Researcher: The starting design is an 81-residue minibinder: MDEMERRFREAERAVRDDPELRRNFRKFRREMIEMFDRIMRSAGGGDDDEASERIMKLFKSGMPWFAQFVRQRRAARRARR

Its target is a phage tail assembly chaperone from Moraxella cuniculi, possibly a single domain of it: MSKFTRDTLLKAIAKPAKPKQVTVGDQSFYIRKISVKEQSELAKLNDGKDADVFQGVANLALVGLSDEDGNQLLTTDDLDAVLQMPVEMLFGLADQINHFNGFNKTVETAEKN

Co-folded model of the target and the binder:
Amino acid sequence: MSKFTRDTLLKAIAKPAKPKQVTVGDQSFYIRKISVKEQSELAKLNDGKDADVFQGVANLALVGLSDEDGNQLLTTDDLDAVLQMPVEMLFGLADQINHFNGFNKTVETAEKN
Amino acid sequence: MDEMERRFREAERAVRDDPELRRNFRKFRREMIEMFDRIMRSAGGGDDDEASERIMKLFKSGMPWFAQFVRQRRAARRARR
Repeated sequence: MSKFTRDTLLKAIAKPAKPKQVTVGDQSFYIRKISVKEQSELAKLNDGKDADVFQGVANLALVGLSDEDGNQLLTTDDLDAVLQMPVEMLFGLADQINHFNGFNKTVETAEKN
Repeated sequence: MDEMERRFREAERAVRDDPELRRNFRKFRREMIEMFDRIMRSAGGGDDDEASERIMKLFKSGMPWFAQFVRQRRAARRARR
């Protein structure tokens, strides 16, 4: 049994989480857990002068879409393609990513208010 | 349509004291309305009920995302003080 030391903790938290398969409309996607570092980068993008809600949702999808192995599927070069998705699909996909990452409580609370 | 206008007015009022958030809201509203218009045009008058349902679904999805964006932006600004 490994001891809970600095080194064993860092190894455990570096292990990629298993992705989840979801369906939005007629399309199937894999989504992934988003790291604290990735969340920080998303927050920086959302604080930009030209940031808006749609770009923010699209950026979440860029980071949260996964291959079968949990690796990030898209890069920032793919932003325009993501923004061309039917917006219902994009919002639905982003909701699934939020739900998988445990962020959905914040969105639900704001809606209820 | 009256409900959507009321909700947009409430959201605009919530950000009226912040010029950047006001600009962000106007952009968000403009883009939402533009998408509503595209949905109505693609329906061609034959599927008005379906187009209205899609528009309402889009509206109900978008408004919480705007609210979250505002909260995150305000939190980031408080952190910079």

How does the binder sit?

Modeller: All structures and outcomes here come from computation, with nothing measured in an assay. Binder helices 2 and 3 cover a hydrophobic patch around target V53, F54, V57, V87 and F91. At its edges, binder K27 pairs with target D52, binder R54 with target E88, and binder R73 and R80 with target D47.

Researcher: What does the binder mutation P64R do?

Modeller: The helix 3 proline only grazes target V107 and E111. With arginine, predicted affinity rises sharply, and this variant becomes the parent sequence. R64 forms a salt bridge with target D95. That pairing probably helps, and removing proline may also steady the helix.

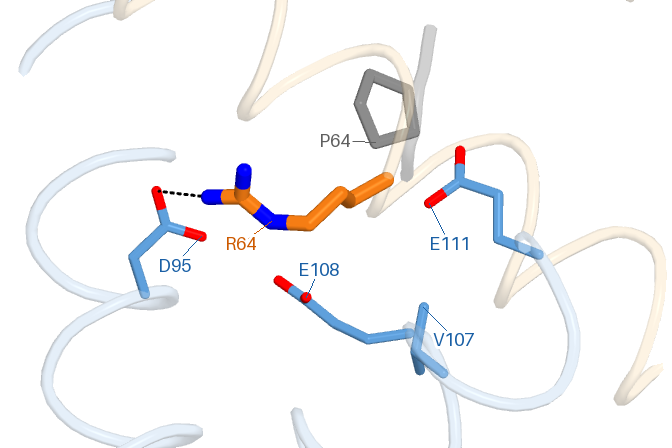
P64R, with the old side chain gray, the new one orange, and target D95, V107, E108 and E111 blue. In every panel, a dashed line is a polar contact in that particular model; a bond that most other predictions lack is treated as absent in the text.

Researcher: And N24Q, in helix 2?

Modeller: N24 touches target D52 and hydrogen-bonds to the backbone of target V53. Predicted affinity falls, so asparagine stays. Glutamine still reaches D52 but loses the hydrogen bond, perhaps because its extra carbon misplaces the amide.

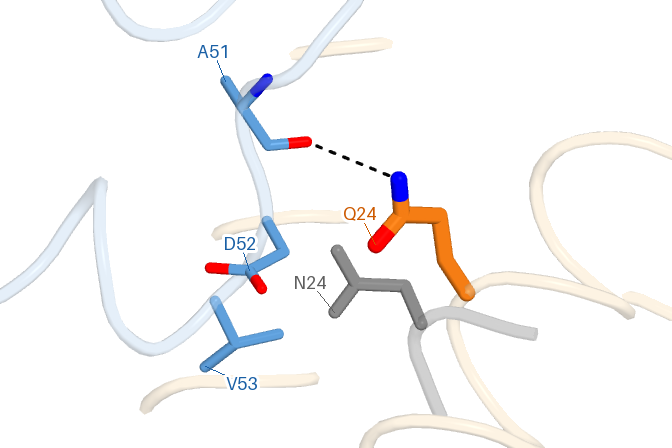
N24Q beside target A51, D52 and V53.

Researcher: What about W65F?

Modeller: In helix 3, W65 lies against target V57, L60, F91, A94 and N98, and hydrogen-bonds to target D95. Predicted affinity rises, and W65F joins P64R in the parent sequence. Phenylalanine touches target V57, F91, A94 and D95 without that bond, while binder M32 and M35 gain contact with target F54. The smaller ring may let helix 2 settle better.

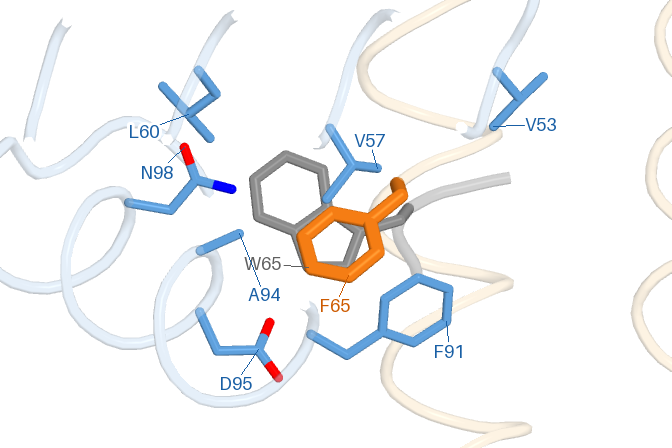
W65F among target V57, F91, A94 and D95.

Researcher: How does A76R fare?

Modeller: A76, late in helix 3, rests against target D47. The mutation lowers predicted affinity. Arginine adds a salt bridge to D47 and reaches target A43 and K44, so the contacts don't explain the loss.

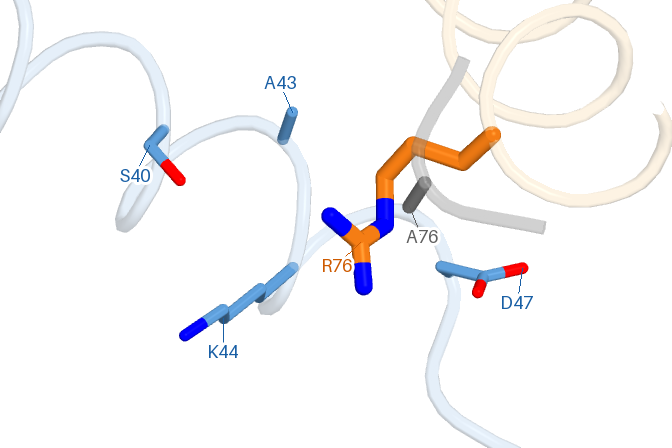
A76R near target A43, K44 and D47.

Researcher: What happens with F66S?

Modeller: F66, in helix 3, leans on target V53. Predicted affinity falls steeply, and the variant cannot be placed reliably on the target. Small, polar serine probably cannot supply the ring's hydrophobic support.

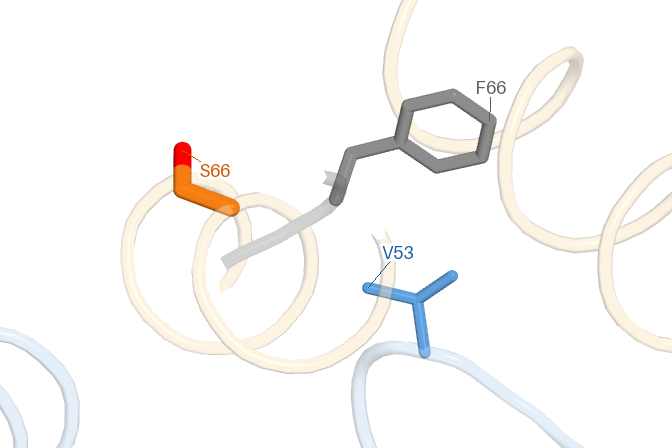
F66S laid onto the parent sequence's pose, with target V53.

Researcher: And G62M?

Modeller: This helix 3 glycine just brushes target F91. Predicted affinity falls. Methionine reaches target F54 and F91, but binder M32 loses both, suggesting that the added bulk displaces a neighbour.

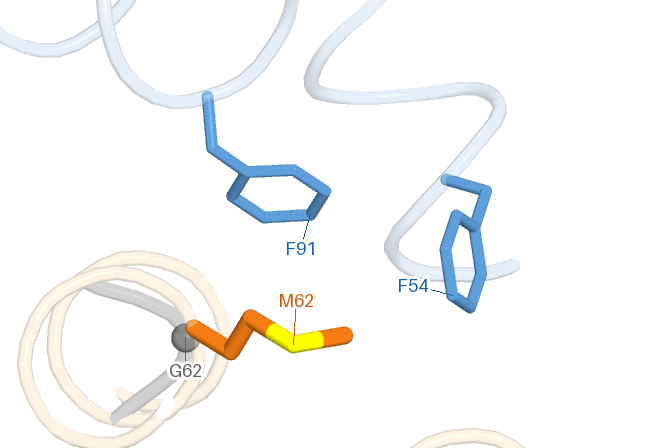
G62M with target F54 and F91.

Researcher: What does adding a hydroxyl through F69Y do?

Modeller: F69, in helix 3, nestles against target N46, A51, D52 and V53. There is a large fall in predicted affinity. Tyrosine hydrogen-bonds to the backbone of target A51, but binder N24 loses its bond there, and binder R73 loses its salt bridge to target D47. Accommodating the hydroxyl may disturb the fit along this target loop.

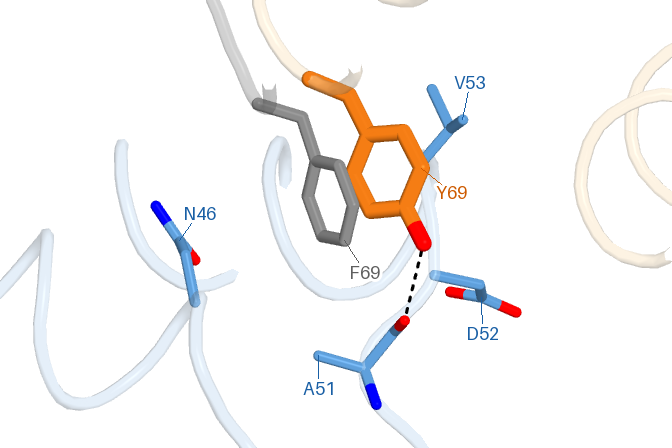
F69Y beside target N46, A51, D52 and V53.

Researcher: And shortening a side chain with Q68N?

Modeller: From helix 3, Q68 hydrogen-bonds to target N98. Predicted affinity falls sharply. Asparagine only skims target N104 and V107, and is probably too short to keep the bond.

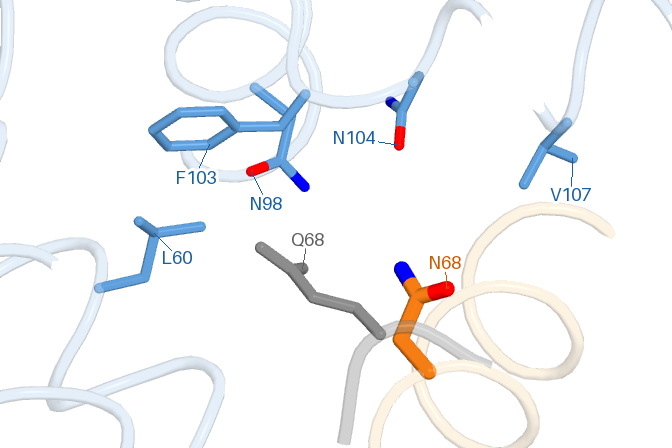
Q68N near target N98, N104 and V107.

Researcher: What about F66G?

Modeller: This removes the ring beside target V53. Predicted affinity falls a long way, and no dependable binding arrangement emerges. As with serine, lost hydrophobic bulk is the likely cause, whether it supports the interface or the binder's own fold.

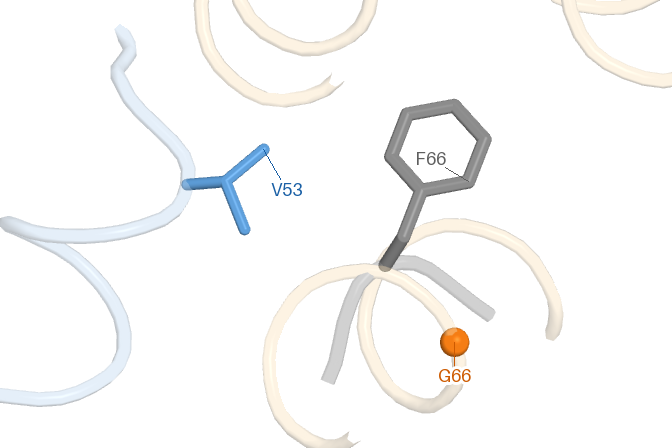
F66G laid onto the parent sequence's pose, with target V53.

Researcher: How does A76L compare with the parent sequence?

Modeller: Alanine touches only target D47. Predicted affinity holds about level, so the mutation is not kept. Leucine adds contact with target K44, but this polar edge probably offers a hydrophobic side chain little reward.

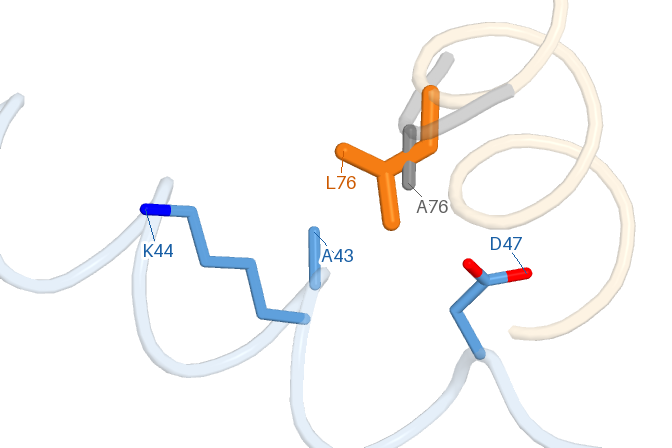
A76L with target A43, K44 and D47.

Researcher: And M35T, in helix 2?

Modeller: M35 spans target F54, V87 and F91. Here predicted affinity falls. Threonine retains only a faint touch on V87, and seems too short and polar to cover the patch.

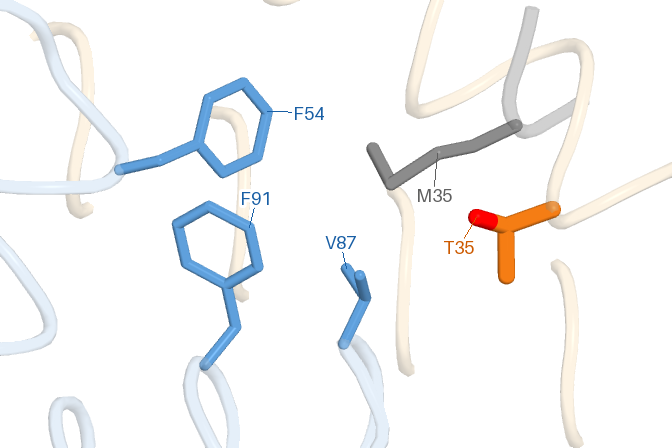
M35T facing target F54, V87 and F91.

Researcher: What does R73K do?

Modeller: R73, in helix 3, hydrogen-bonds to the backbone of target N46 and forms a salt bridge with target D47. Predicted affinity is essentially unchanged, and arginine stays. Lysine keeps only the backbone bond, suggesting that this salt bridge is dispensable.

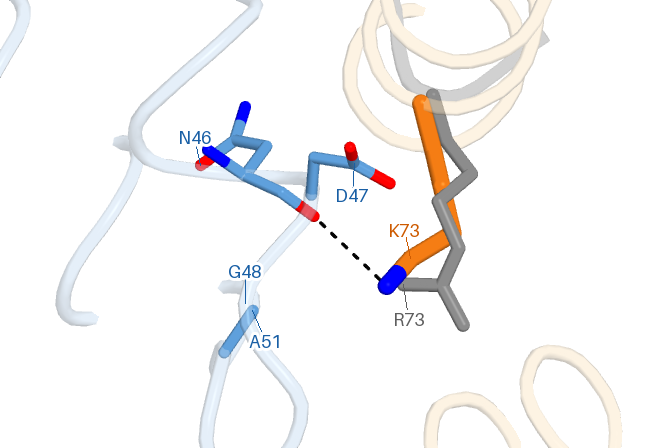
R73K near target N46, D47, G48 and A51.

Researcher: And S61K?

Modeller: S61, also in helix 3, touches target F91 and hydrogen-bonds to target D95. Predicted affinity hardly moves, so serine remains. Lysine lies along target F91, G92 and D95, perhaps offsetting the lost bond with broader contact.

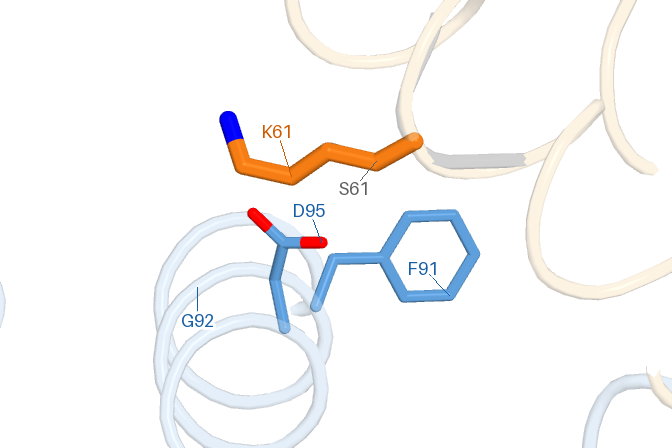
S61K beside target F91, G92 and D95.

Researcher: What happens with F69R?

Modeller: The ring sits against target N46, A51, D52 and V53. Replacing it lowers predicted affinity. Arginine contacts only N46, taking over the backbone hydrogen bond from binder R73. Together with tyrosine, this suggests that the site prefers a plain nonpolar ring.

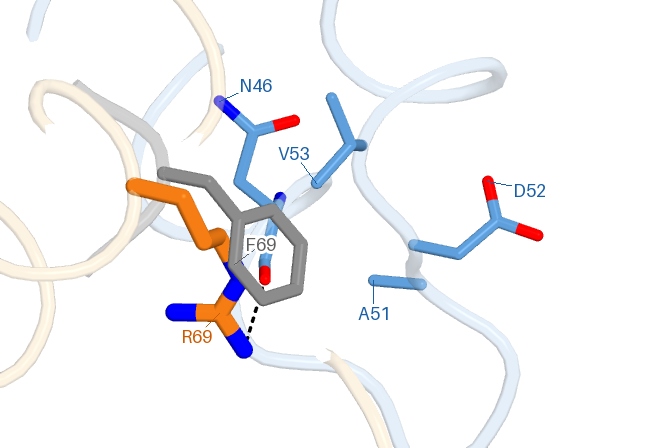
F69R with target N46, A51, D52 and V53.

Researcher: And A76H?

Modeller: The starting contact is again alanine against target D47. Predicted affinity stays about the same, and alanine is retained. Histidine also reaches target A43 and K44, but extra contact here appears to add little.

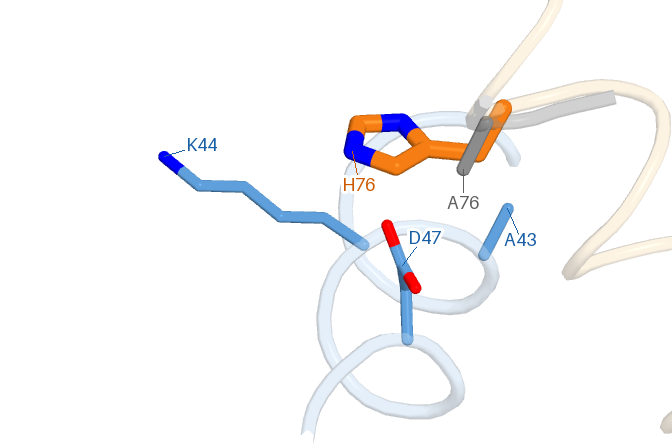
A76H beside target A43, K44 and D47.

Researcher: What about K60S?

Modeller: K60, in helix 3, has no consistent partner on the target. Predicted affinity is steady, and the parent sequence stands. Serine finds no partner either, which probably explains the indifference.

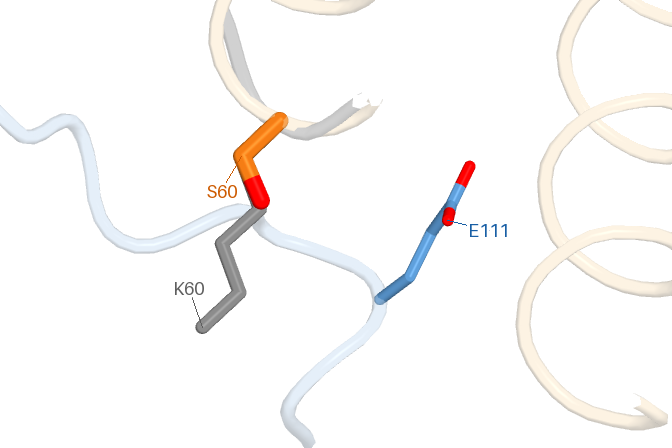
K60S shown with target E111.

Researcher: How does L58Y fare?

Modeller: This helix 3 leucine meets target E88 and F91. Predicted affinity falls. Tyrosine keeps both neighbours, but binder M35 loses target F54 and binder R73 loses its bond to target N46. The larger ring may shift how the binder sits.

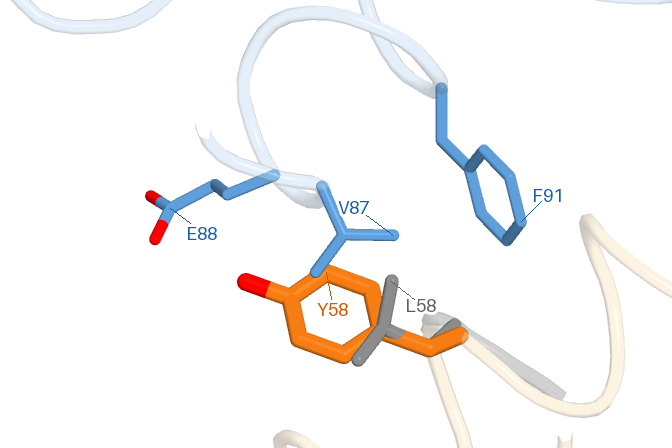
L58Y near target V87, E88 and F91.

Researcher: And G62I?

Modeller: Glycine makes only glancing contact with target F91. With isoleucine, predicted affinity falls heavily. It presses against F91, while binder M32 loses target F54 and binder K27 loses its salt bridge to target D52. As with methionine, crowding is likely, and branching near the backbone may aggravate it.

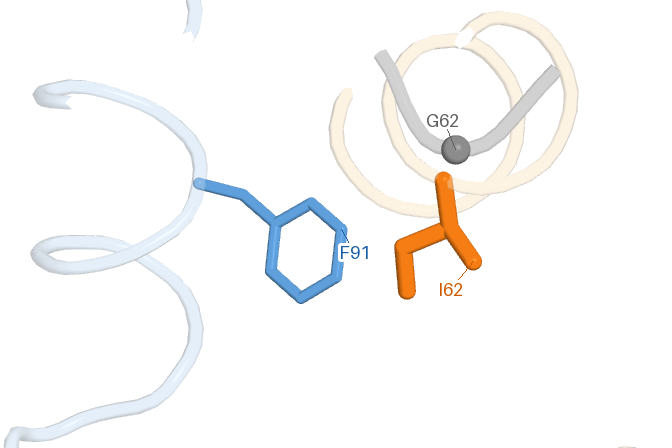
G62I beside target F91.

Researcher: What does Q68R do?

Modeller: It replaces the glutamine bonded to target N98. Predicted affinity falls. Arginine rests against target F103 instead. Both replacements at this position lose the N98 hydrogen bond, which suggests that it matters.

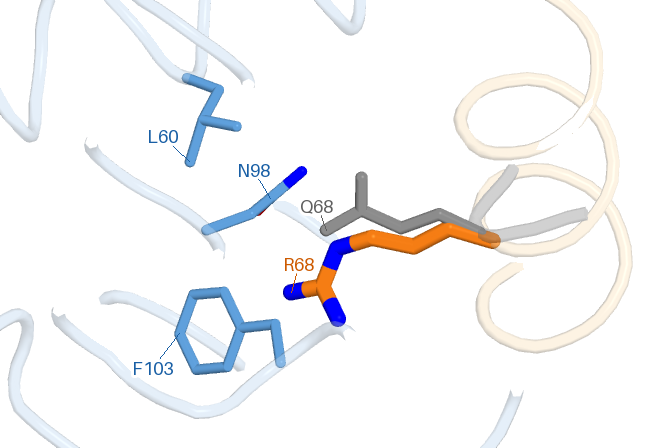
Q68R with target L60, N98 and F103.

Researcher: Which design is best overall?

Modeller: The one carrying P64R and W65F, with a confidently modelled interface and predicted affinity far above the start: MDEMERRFREAERAVRDDPELRRNFRKFRREMIEMFDRIMRSAGGGDDDEASERIMKLFKSGMRFFAQFVRQRRAARRARR

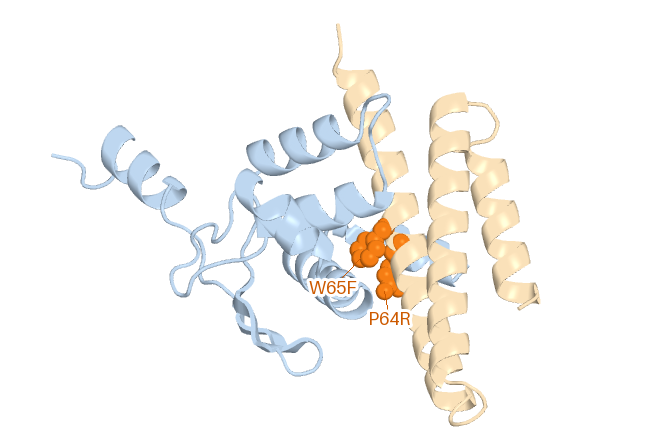
The final complex, with the target pale blue, the binder pale orange, and the P64R and W65F side chains as orange spheres.

Researcher: What does this target want from a binder?

Modeller: The predictions favor closely fitted hydrophobic cover over target V53, F54, V57, V87 and F91. On the binder, that means methionine at 35, leucine at 58 and phenylalanine at 65, 66 and 69, with glycine at 62 leaving room. Around that core, they favor binder R64 paired with target D95, binder Q68 reaching target N98, and binder N24 bonding to the target backbone near A51.

Binder positions 60, 61 and 73 tolerate the replacements tried, while 76 accepts leucine or histidine without gain and fares worse with arginine. The predictions argue against adding bulk at 58 or 62, shrinking 35 or 66, putting polar groups at 69, or changing the reach of the amides at 24 and 68. A new contact is worth judging alongside whatever its neighbours lose.